# Fitting a minibinder to a DUF116 domain-containing protein

## The starting design

The target is a DUF116 domain-containing protein, or possibly one domain of it, from unclassified Candidatus Margulisiibacteriota. The binder has 69 residues.

Target sequence: MRKFLFLPHCLRNVGVCKALLDEEGYKCVRCGQCKITEITEDALTQGFIVYIVPGASMVKKIFSTLSVTDEDLIIGVACEAELKDLRKNFISNKFNPKNKIAVVLDKDGCVNTDISLSKISKHLKA

Starting binder: PSAFDRLQDLMANMSEADEDRAADDMMDLYEEIEAEEGVDLFNISEATFNRLSAKYEKKFQALVDKALN

Predicted starting complex, target first:
Amino acid sequence: MRKFLFLPHCLRNVGVCKALLDEEGYKCVRCGQCKITEITEDALTQGFIVYIVPGASMVKKIFSTLSVTDEDLIIGVACEAELKDLRKNFISNKFNPKNKIAVVLDKDGCVNTDISLSKISKHLKA
Amino acid sequence: PSAFDRLQDLMANMSEADEDRAADDMMDLYEEIEAEEGVDLFNISEATFNRLSAKYEKKFQALVDKALN
């Protein structure tokens, strides 16, 4: 069983983030300037593969490239504007909801958003 | 196999447009179940999902029937 965490680009501190964007999302340099560093380190400790994505379309492409199955654990974090698309991606990929978790951000606005770490960390230990 | 499982199999063999419509229909049913049961189907235990999937078998079957027409 593989474990994946998809983080939204809007958690980035856009003004200082040095992450380069490629076909797998933003390549975090773990600089400590936003919560992505701490979330990523916790997720890696728990055996997750972490992606930081600009939107649901890249998530869908990554699901296809990795041949993701309903046995894989996926945690997707999204703003309210992206949440419906994330859930639809789970449905379109024949996913059993038991292993597919959608978490909404605490702050909306698509840039420099935020989330309580406990909303994510509780699912990392499941 | 459950109607949920059969619907998933049908969707795997659909055109992109047909699958997109079926996914929207499934989203609508998910929202109905979530509202009626007070749950989040994308943050739920396996045991609870299996129970709800069985409880709503006829509604999932209706989506299977729609997909076959």
């Amino acid at each position: 069983m593989r474990k994946f965490l998809f983080l939204p680009h809007c958690l980035r501190n856009v003004g200082v983030c040095k992450a380069l964007l490629d076909e797998e999302g933003y390549k975090c340099v773990r600089c400590g300037q936003c919560k992505i560093t701490e979330i990523t380190e916790d997720a890696l400790t728990q055996g997750f593969i972490v992606y930081i994505v600009p939107g649901a379309s890249m998530v869908k492409k990554i699901f296809s490239t990795l041949s993701v199955t309903d046995e894989d654990l996926i945690i997707g974090v999204a703003c309210e504007a992206e949440l419906k698309d994330l859930r639809k991606n789970f449905i379109s990929n024949k996913f059993n909801p038991k292993n597919k978790i959608a978490v909404v951000l605490d702050k909306d606005g698509c840039v420099n958003t935020d989330i309580s770490l406990s909303k994510i960390s509780k699912h990392l230990k499941a | 196999p459950s109607a949920f499982d059969r619907l998933q199999d049908l969707m795997a063999n659909m055109s992109e447009a047909d699958e997109d419509r079926a996914a929207d229909d499934m989203m609508d049913l998910y929202e109905e179940i979530e509202a009626e049961e007070g749950v989040d189907l994308f943050n739920i235990s396996e045991a609870t999902f299996n129970r709800l999937s069985a409880k709503y078998e006829k509604k999932f079957q209706a989506l299977v029937d729609k997909a076959l027409n």

All structures and outcomes here come from computation, and none is measured.

The binder's second helix lies against a target helix, with Met26, Met27 and Tyr30 packing on target Ile91 and acidic side chains pairing with target Lys84, Arg87 and Lys88. The following loop sets Phe42 against the same helix, while the first and third helices meet the target loop around Lys94 and Pro97. Each mutant is compared with its parent, the best design up to that point.

## Ala12Asp, Glu34Asp and Phe42Tyr

Binder Ala12 packs on target Lys94, and Glu34 forms a salt bridge with Arg87. Phe42 rests on target Arg87, Phe90 and Ile91, its backbone hydrogen-bonded to that of Ala102. As a result of these replacements, predicted affinity is lost. No reliable pose emerges, and the effects cannot be separated.

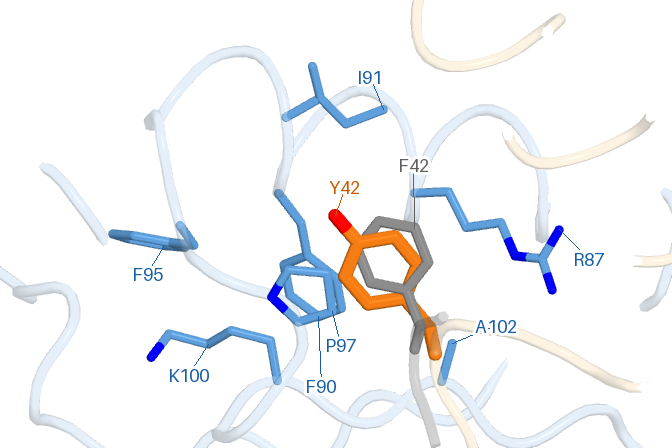
Phe42Tyr, with the old side chain gray, the new one orange and target residues, including Arg87, Phe90 and Ile91, blue. Here and below, any dashes link polar atoms that lie close in one sampled model; the description keeps to bonds found in a majority of the models.

## Gln8Met

Gln8, in the binder's first helix, packs on target Lys94 and hydrogen-bonds to the backbone of Phe95. Under Gln8Met, computed affinity goes down. Methionine keeps the packing but cannot supply that hydrogen bond, which may explain the loss in this parent.

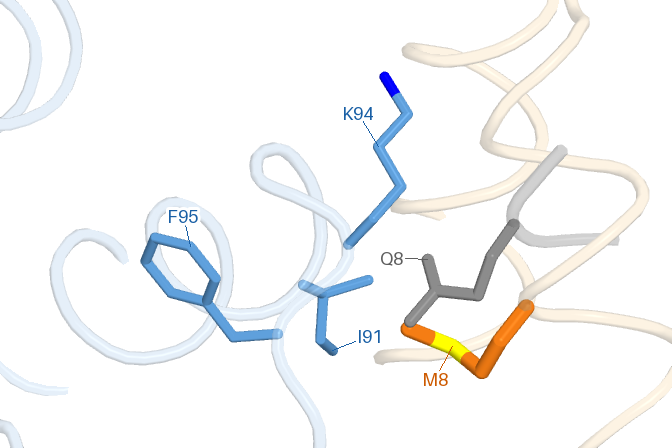
Gln8Met beside target Ile91, Lys94 and Phe95.

## Glu34Arg

Glu34, in the binder's second helix, pairs with target Arg87. With arginine here, the binder is predicted to end up binding worse. Its placement becomes uncertain, plausibly because like charges now face each other.

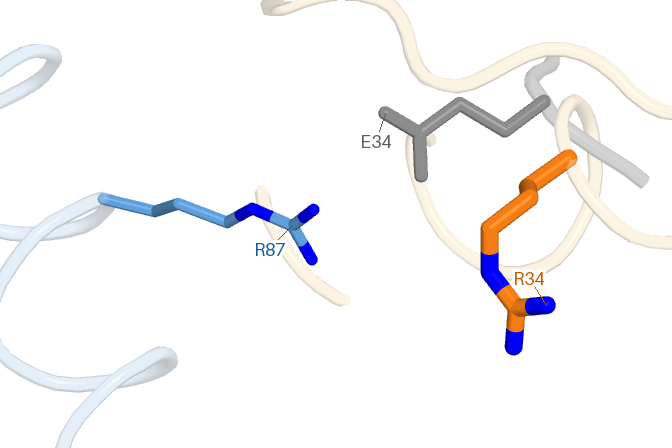
Glu34Arg with target Arg87.

## Gln8Phe

Phenylalanine replaces the binder glutamine that meets target Lys94 and Phe95. According to the prediction, this mutant binds worse than the parent. There is no dependable pose to inspect, but the ring, like methionine, cannot reproduce glutamine's hydrogen bond.

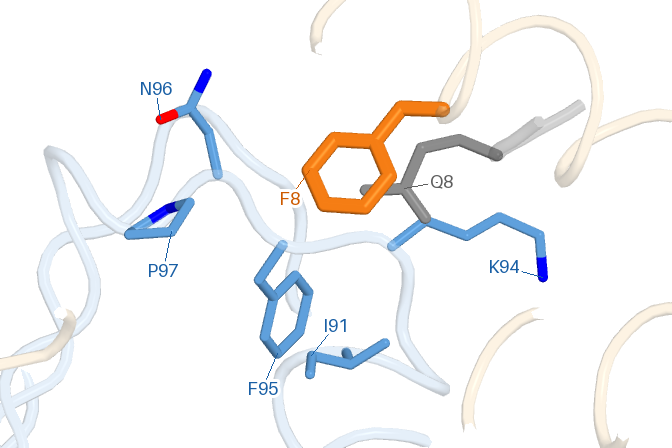
Gln8Phe near target Lys94, Phe95 and Pro97.

## Ile44Tyr

Ile44, in the binder loop, only grazes target Lys98. In the Ile44Tyr mutant, predicted recognition is far poorer than in the parent, and no convincing pose is found. So light a contact does not explain this; isoleucine may instead help shape the loop.

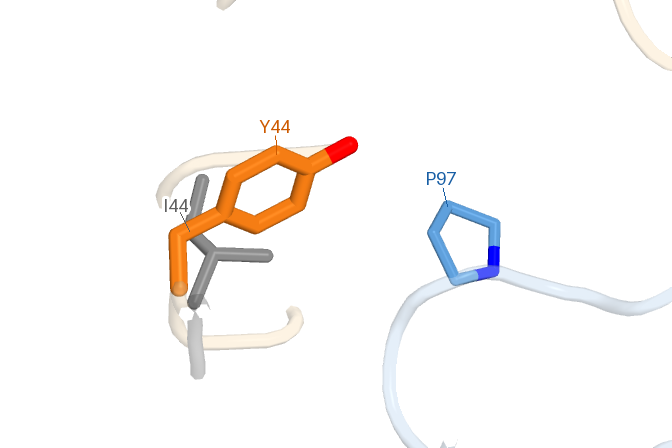
Ile44Tyr with target Pro97.

## Asp20Tyr, Met27Trp and Phe49Tyr

Binder Asp20 pairs with target Lys88, Met27 lies across Lys84, Arg87, Lys88 and Ile91, and Phe49 packs on Pro97. Checked in silico, the combination looks like a severe downgrade. The complex is poorly defined. Losing a charge pair or crowding the central contact could each contribute.

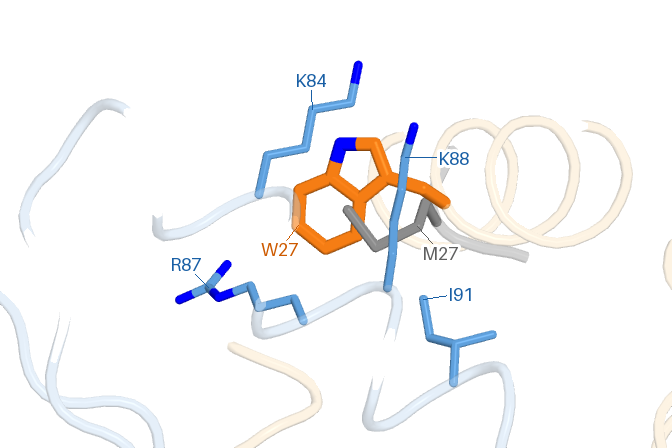
Met27Trp among target Lys84, Arg87, Lys88 and Ile91.

## Tyr30Arg, Phe42Glu and Asn43Asp

Binder Tyr30 and Phe42 both pack on target Ile91, while Asn43 brushes Ile101 and His123. As a result of these replacements, much predicted affinity is lost. The binder has no trustworthy placement. Putting charges on a nonpolar patch is a likely cause, although no single change is isolated.

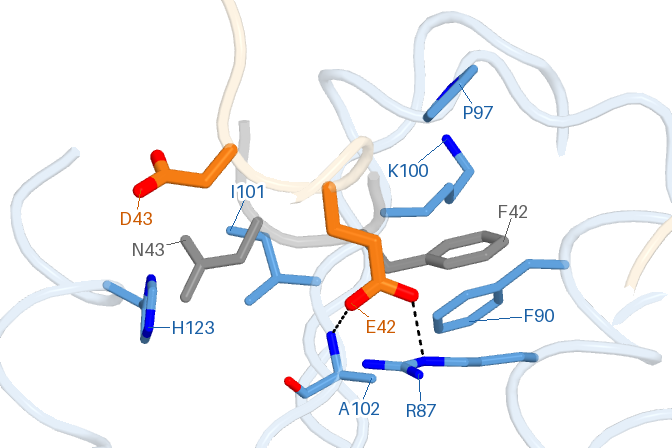
Phe42Glu and Asn43Asp near target Arg87, Phe90, Ile101 and His123.

## Phe42Asp

Here only Phe42 changes, the binder ring that lies against target Arg87, Phe90 and Ile91. Under Phe42Asp, computed affinity drops steeply, with no reliable pose. Although an arginine is nearby, the site probably needs broad nonpolar coverage, which a small carboxylate cannot give.

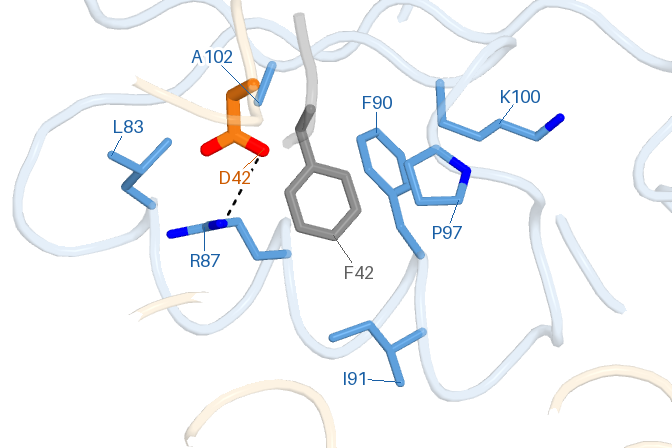
Phe42Asp with target Arg87, Phe90, Ile91 and Ala102.

## Leu41Met

Leu41, in the binder loop, makes glancing contact with target Pro97. With methionine, the binder ends up binding better in the prediction, and this mutant becomes the parent. The contact remains just as faint and does not explain the gain. A flexible nonpolar chain may simply fit the loop better.

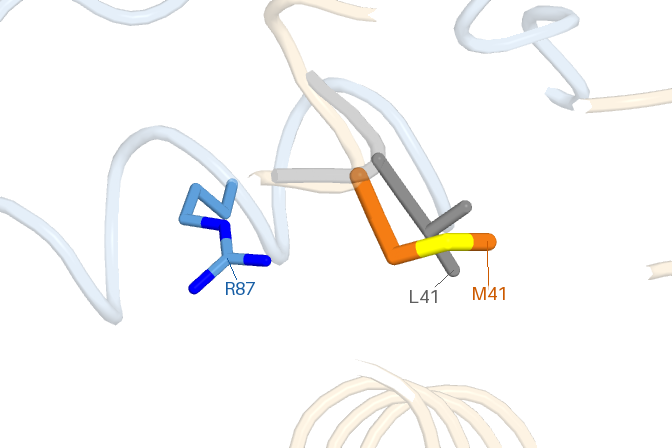
Leu41Met with target Arg87.

## Asp24Gly

Asp24, in the binder's second helix, forms a salt bridge with target Lys88. According to the prediction, Asp24Gly binds worse than the parent. Glycine scarcely reaches the lysine. The missing charge pair is a likely reason, and glycine also tends to destabilize helices.

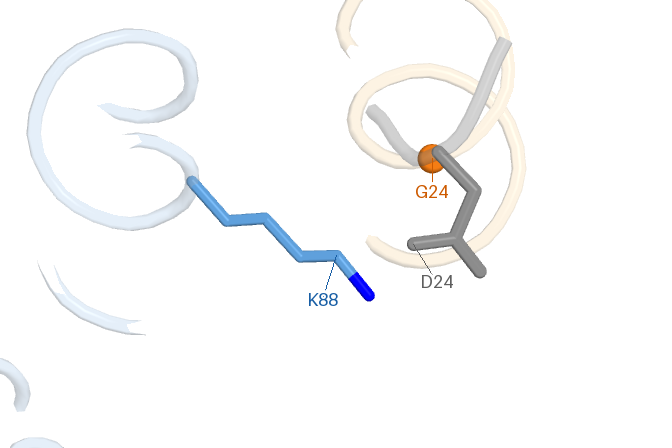
Asp24Gly opposite target Lys88.

## Tyr30Phe

Tyr30, in the same binder helix, packs on target Ile91. In the Tyr30Phe mutant, modelled recognition improves, and the replacement is carried forward with Met41. The ring now contacts Phe95 as well, suggesting that it settles into the nonpolar patch better without its hydroxyl. The gain comes despite loss of the salt bridge between binder Glu46 and target Lys98.

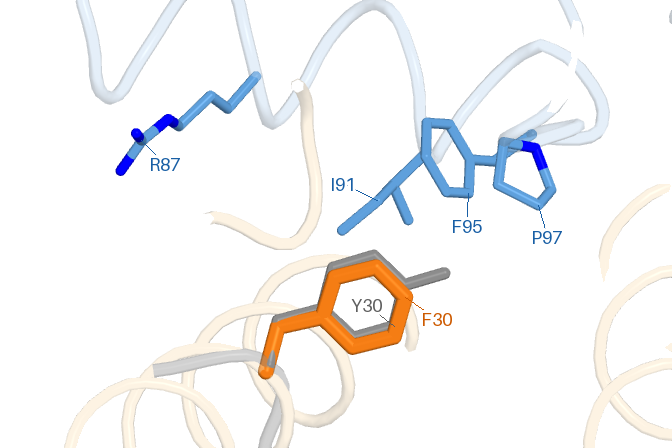
Tyr30Phe beside target Ile91 and Phe95.

## Asn43Thr

Asn43, in the binder loop, lightly touches target Ile101 and His123. Checked in silico, threonine looks like a downgrade. It only brushes target Ala102, while binder Phe42 loses its backbone bond to that residue and Glu34 its salt bridge with Arg87. A side chain branched close to the backbone may distort the loop.

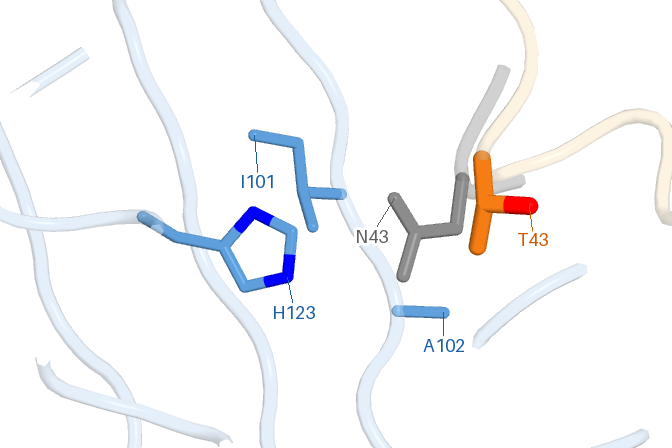
Asn43Thr near target Ile101, Ala102 and His123.

## Met41Asp

In the present parent, binder Met41 just reaches target Phe95. As a result of Met41Asp, predicted affinity falls sharply. Aspartate grazes target Arg87 and Phe95, but binder Phe42 loses its backbone bond to Ala102, and Glu19 no longer packs on Ser92. The loop seems to need a nonpolar residue here to hold its position.

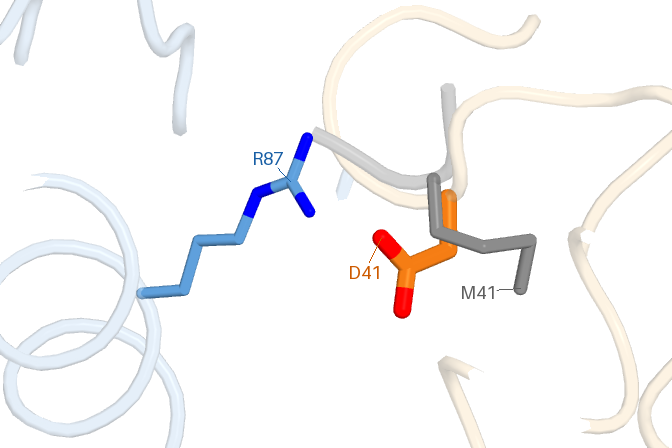
Met41Asp with target Arg87.

## Glu19Met

Glu19, in the binder's second helix, packs on target Ser92 and hydrogen-bonds to it. Under Glu19Met, computed affinity holds roughly steady, and the parent is retained. Methionine preserves only the packing, so the hydrogen bond appears dispensable.

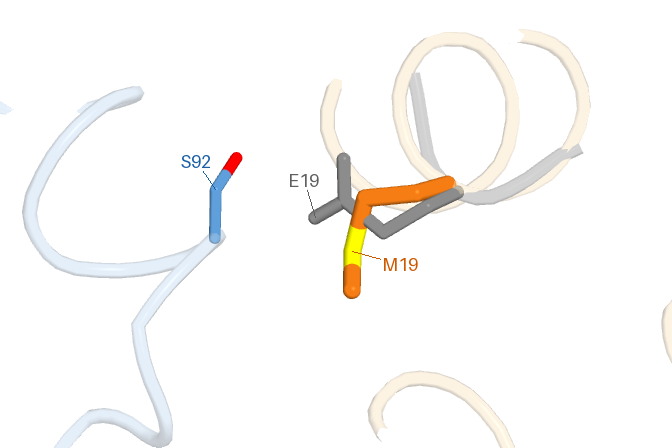
Glu19Met beside target Ser92.

## Gln8Met, Asp9Ala and Thr48Asp

Binder Gln8 now packs on target Lys94 and Phe95, and Asp9 pairs with Lys94. Thr48, in the third helix, has no lasting target contact. With all three replaced, the binder is predicted to bind better and becomes the new parent.

Met8 keeps the packing, while neither Ala9 nor Asp48 steadily touches the target. Gln8Met alone was unfavorable earlier, but this parent's glutamine already lacks the hydrogen bond, so methionine may have less to lose. The contacts do not reveal which replacement produces the gain.

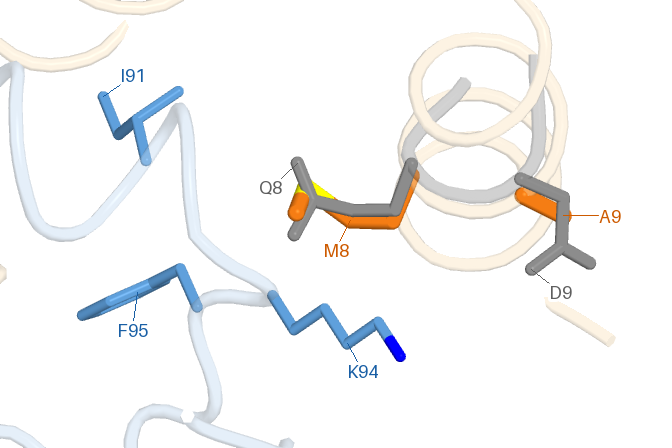
Gln8Met and Asp9Ala near target Ile91, Lys94 and Phe95.

## Phe42Leu

Binder Phe42 now spans target Arg87, Phe90, Ile91 and Phe95 and bonds to the Ala102 backbone. According to the prediction, Phe42Leu binds far worse than the parent. Leucine keeps the backbone bond and most of the packing but misses Ile91, and binder Glu19 loses its hydrogen bond to Ser92. Being nonpolar is apparently not enough; the ring's size and shape seem to matter too.

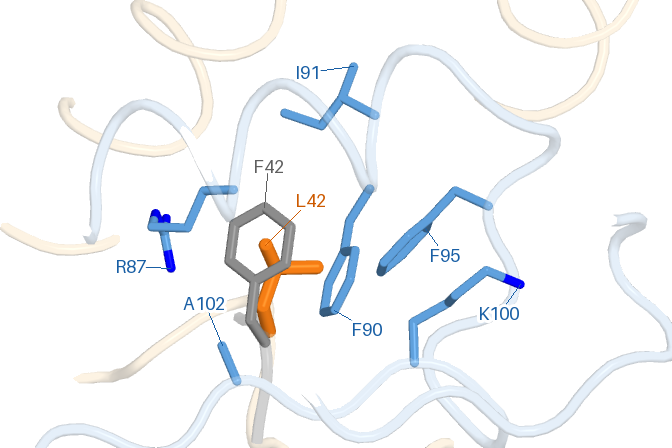
Phe42Leu among target Arg87, Phe90, Ile91 and Phe95.

## Asn43Asp

Binder Asn43 skims target Ile101, Ala102 and His123. In the Asn43Asp mutant, predicted recognition is about equal to that of the parent, which is kept. Aspartate makes only light contact with target Ile101, Lys122 and His123. Unlike threonine, it closely matches asparagine's shape and may preserve the loop. This also points toward the other replacements as the trouble in the earlier mutant containing it.

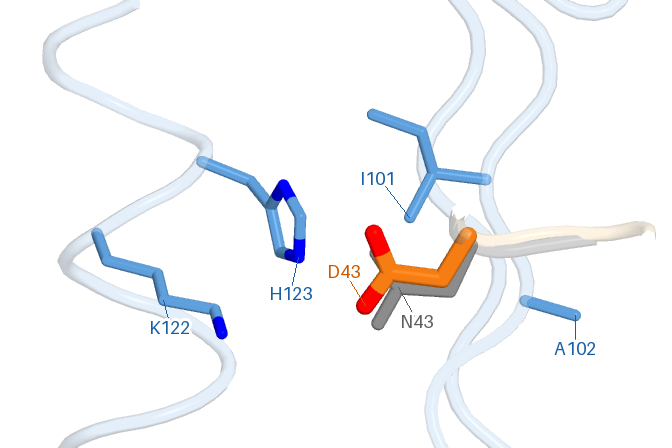
Asn43Asp near target Ile101, Ala102, Lys122 and His123.

## Met26Gln

Met26, in the binder's second helix, packs on target Ile91. Checked in silico, Met26Gln looks like a downgrade. Glutamine still reaches the isoleucine, but its polar amide is probably a poorer partner for a hydrocarbon surface.

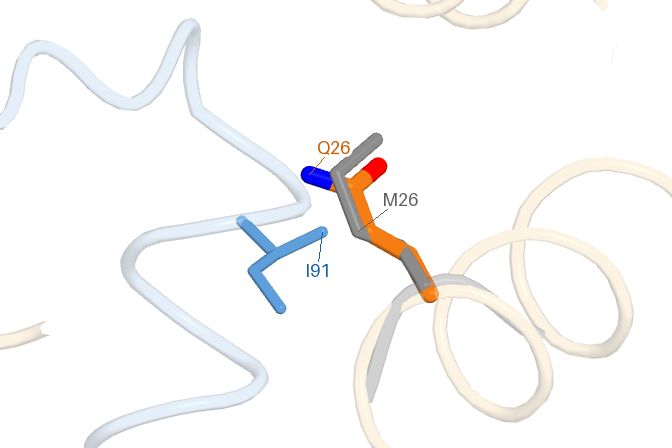
Met26Gln against target Ile91.

## The resulting design

The best design carries Gln8Met, Asp9Ala, Tyr30Phe, Leu41Met and Thr48Asp. It is predicted to bind far better than the starting design, with a confidently modelled interface.

Final binder: PSAFDRLMALMANMSEADEDRAADDMMDLFEEIEAEEGVDMFNISEADFNRLSAKYEKKFQALVDKALN

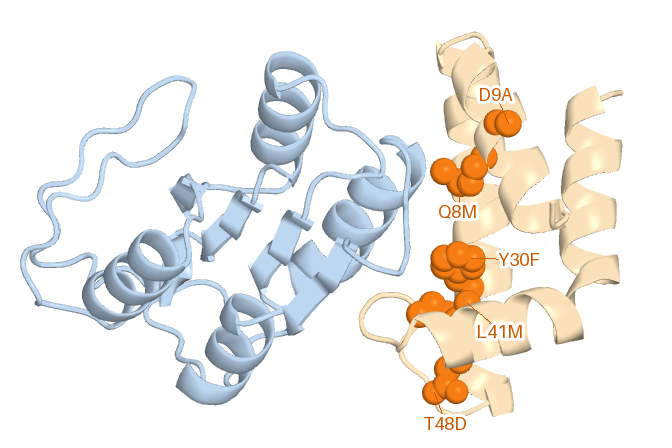
The whole final complex, with the target pale blue, the binder pale orange and side chains that differ from the start as orange spheres.

## What this target wants from a binder

The predictions favor nonpolar coverage of target Phe90, Ile91, Phe95 and Pro97. Binder Met26, Met27, Phe30 and Phe42 surround Ile91, while Phe4, Met8 and Phe49 add packing on Phe95. Phenylalanine is preferred over tyrosine at position 30 and over leucine or aspartate at 42. Polar or charged replacements in this core are disfavored.

Around it, the predictions favor acidic partners for the target's basic residues: binder Asp20 and Asp24 for Lys88, Glu31 for Lys84, and Glu34 and Asp40 for Arg87. Removing the side chain at 24 or reversing the charge at 34 is unfavorable, whereas the salt bridges to target Lys94 and Lys98 can be lost in an improved design.

Finally, they favor a binder loop that keeps the backbone of Phe42 bonded to target Ala102, with methionine at 41, asparagine or aspartate at 43 and isoleucine at 44. Aspartate at 41, threonine at 43 and tyrosine at 44 are best avoided, even though these positions make little direct contact with the target.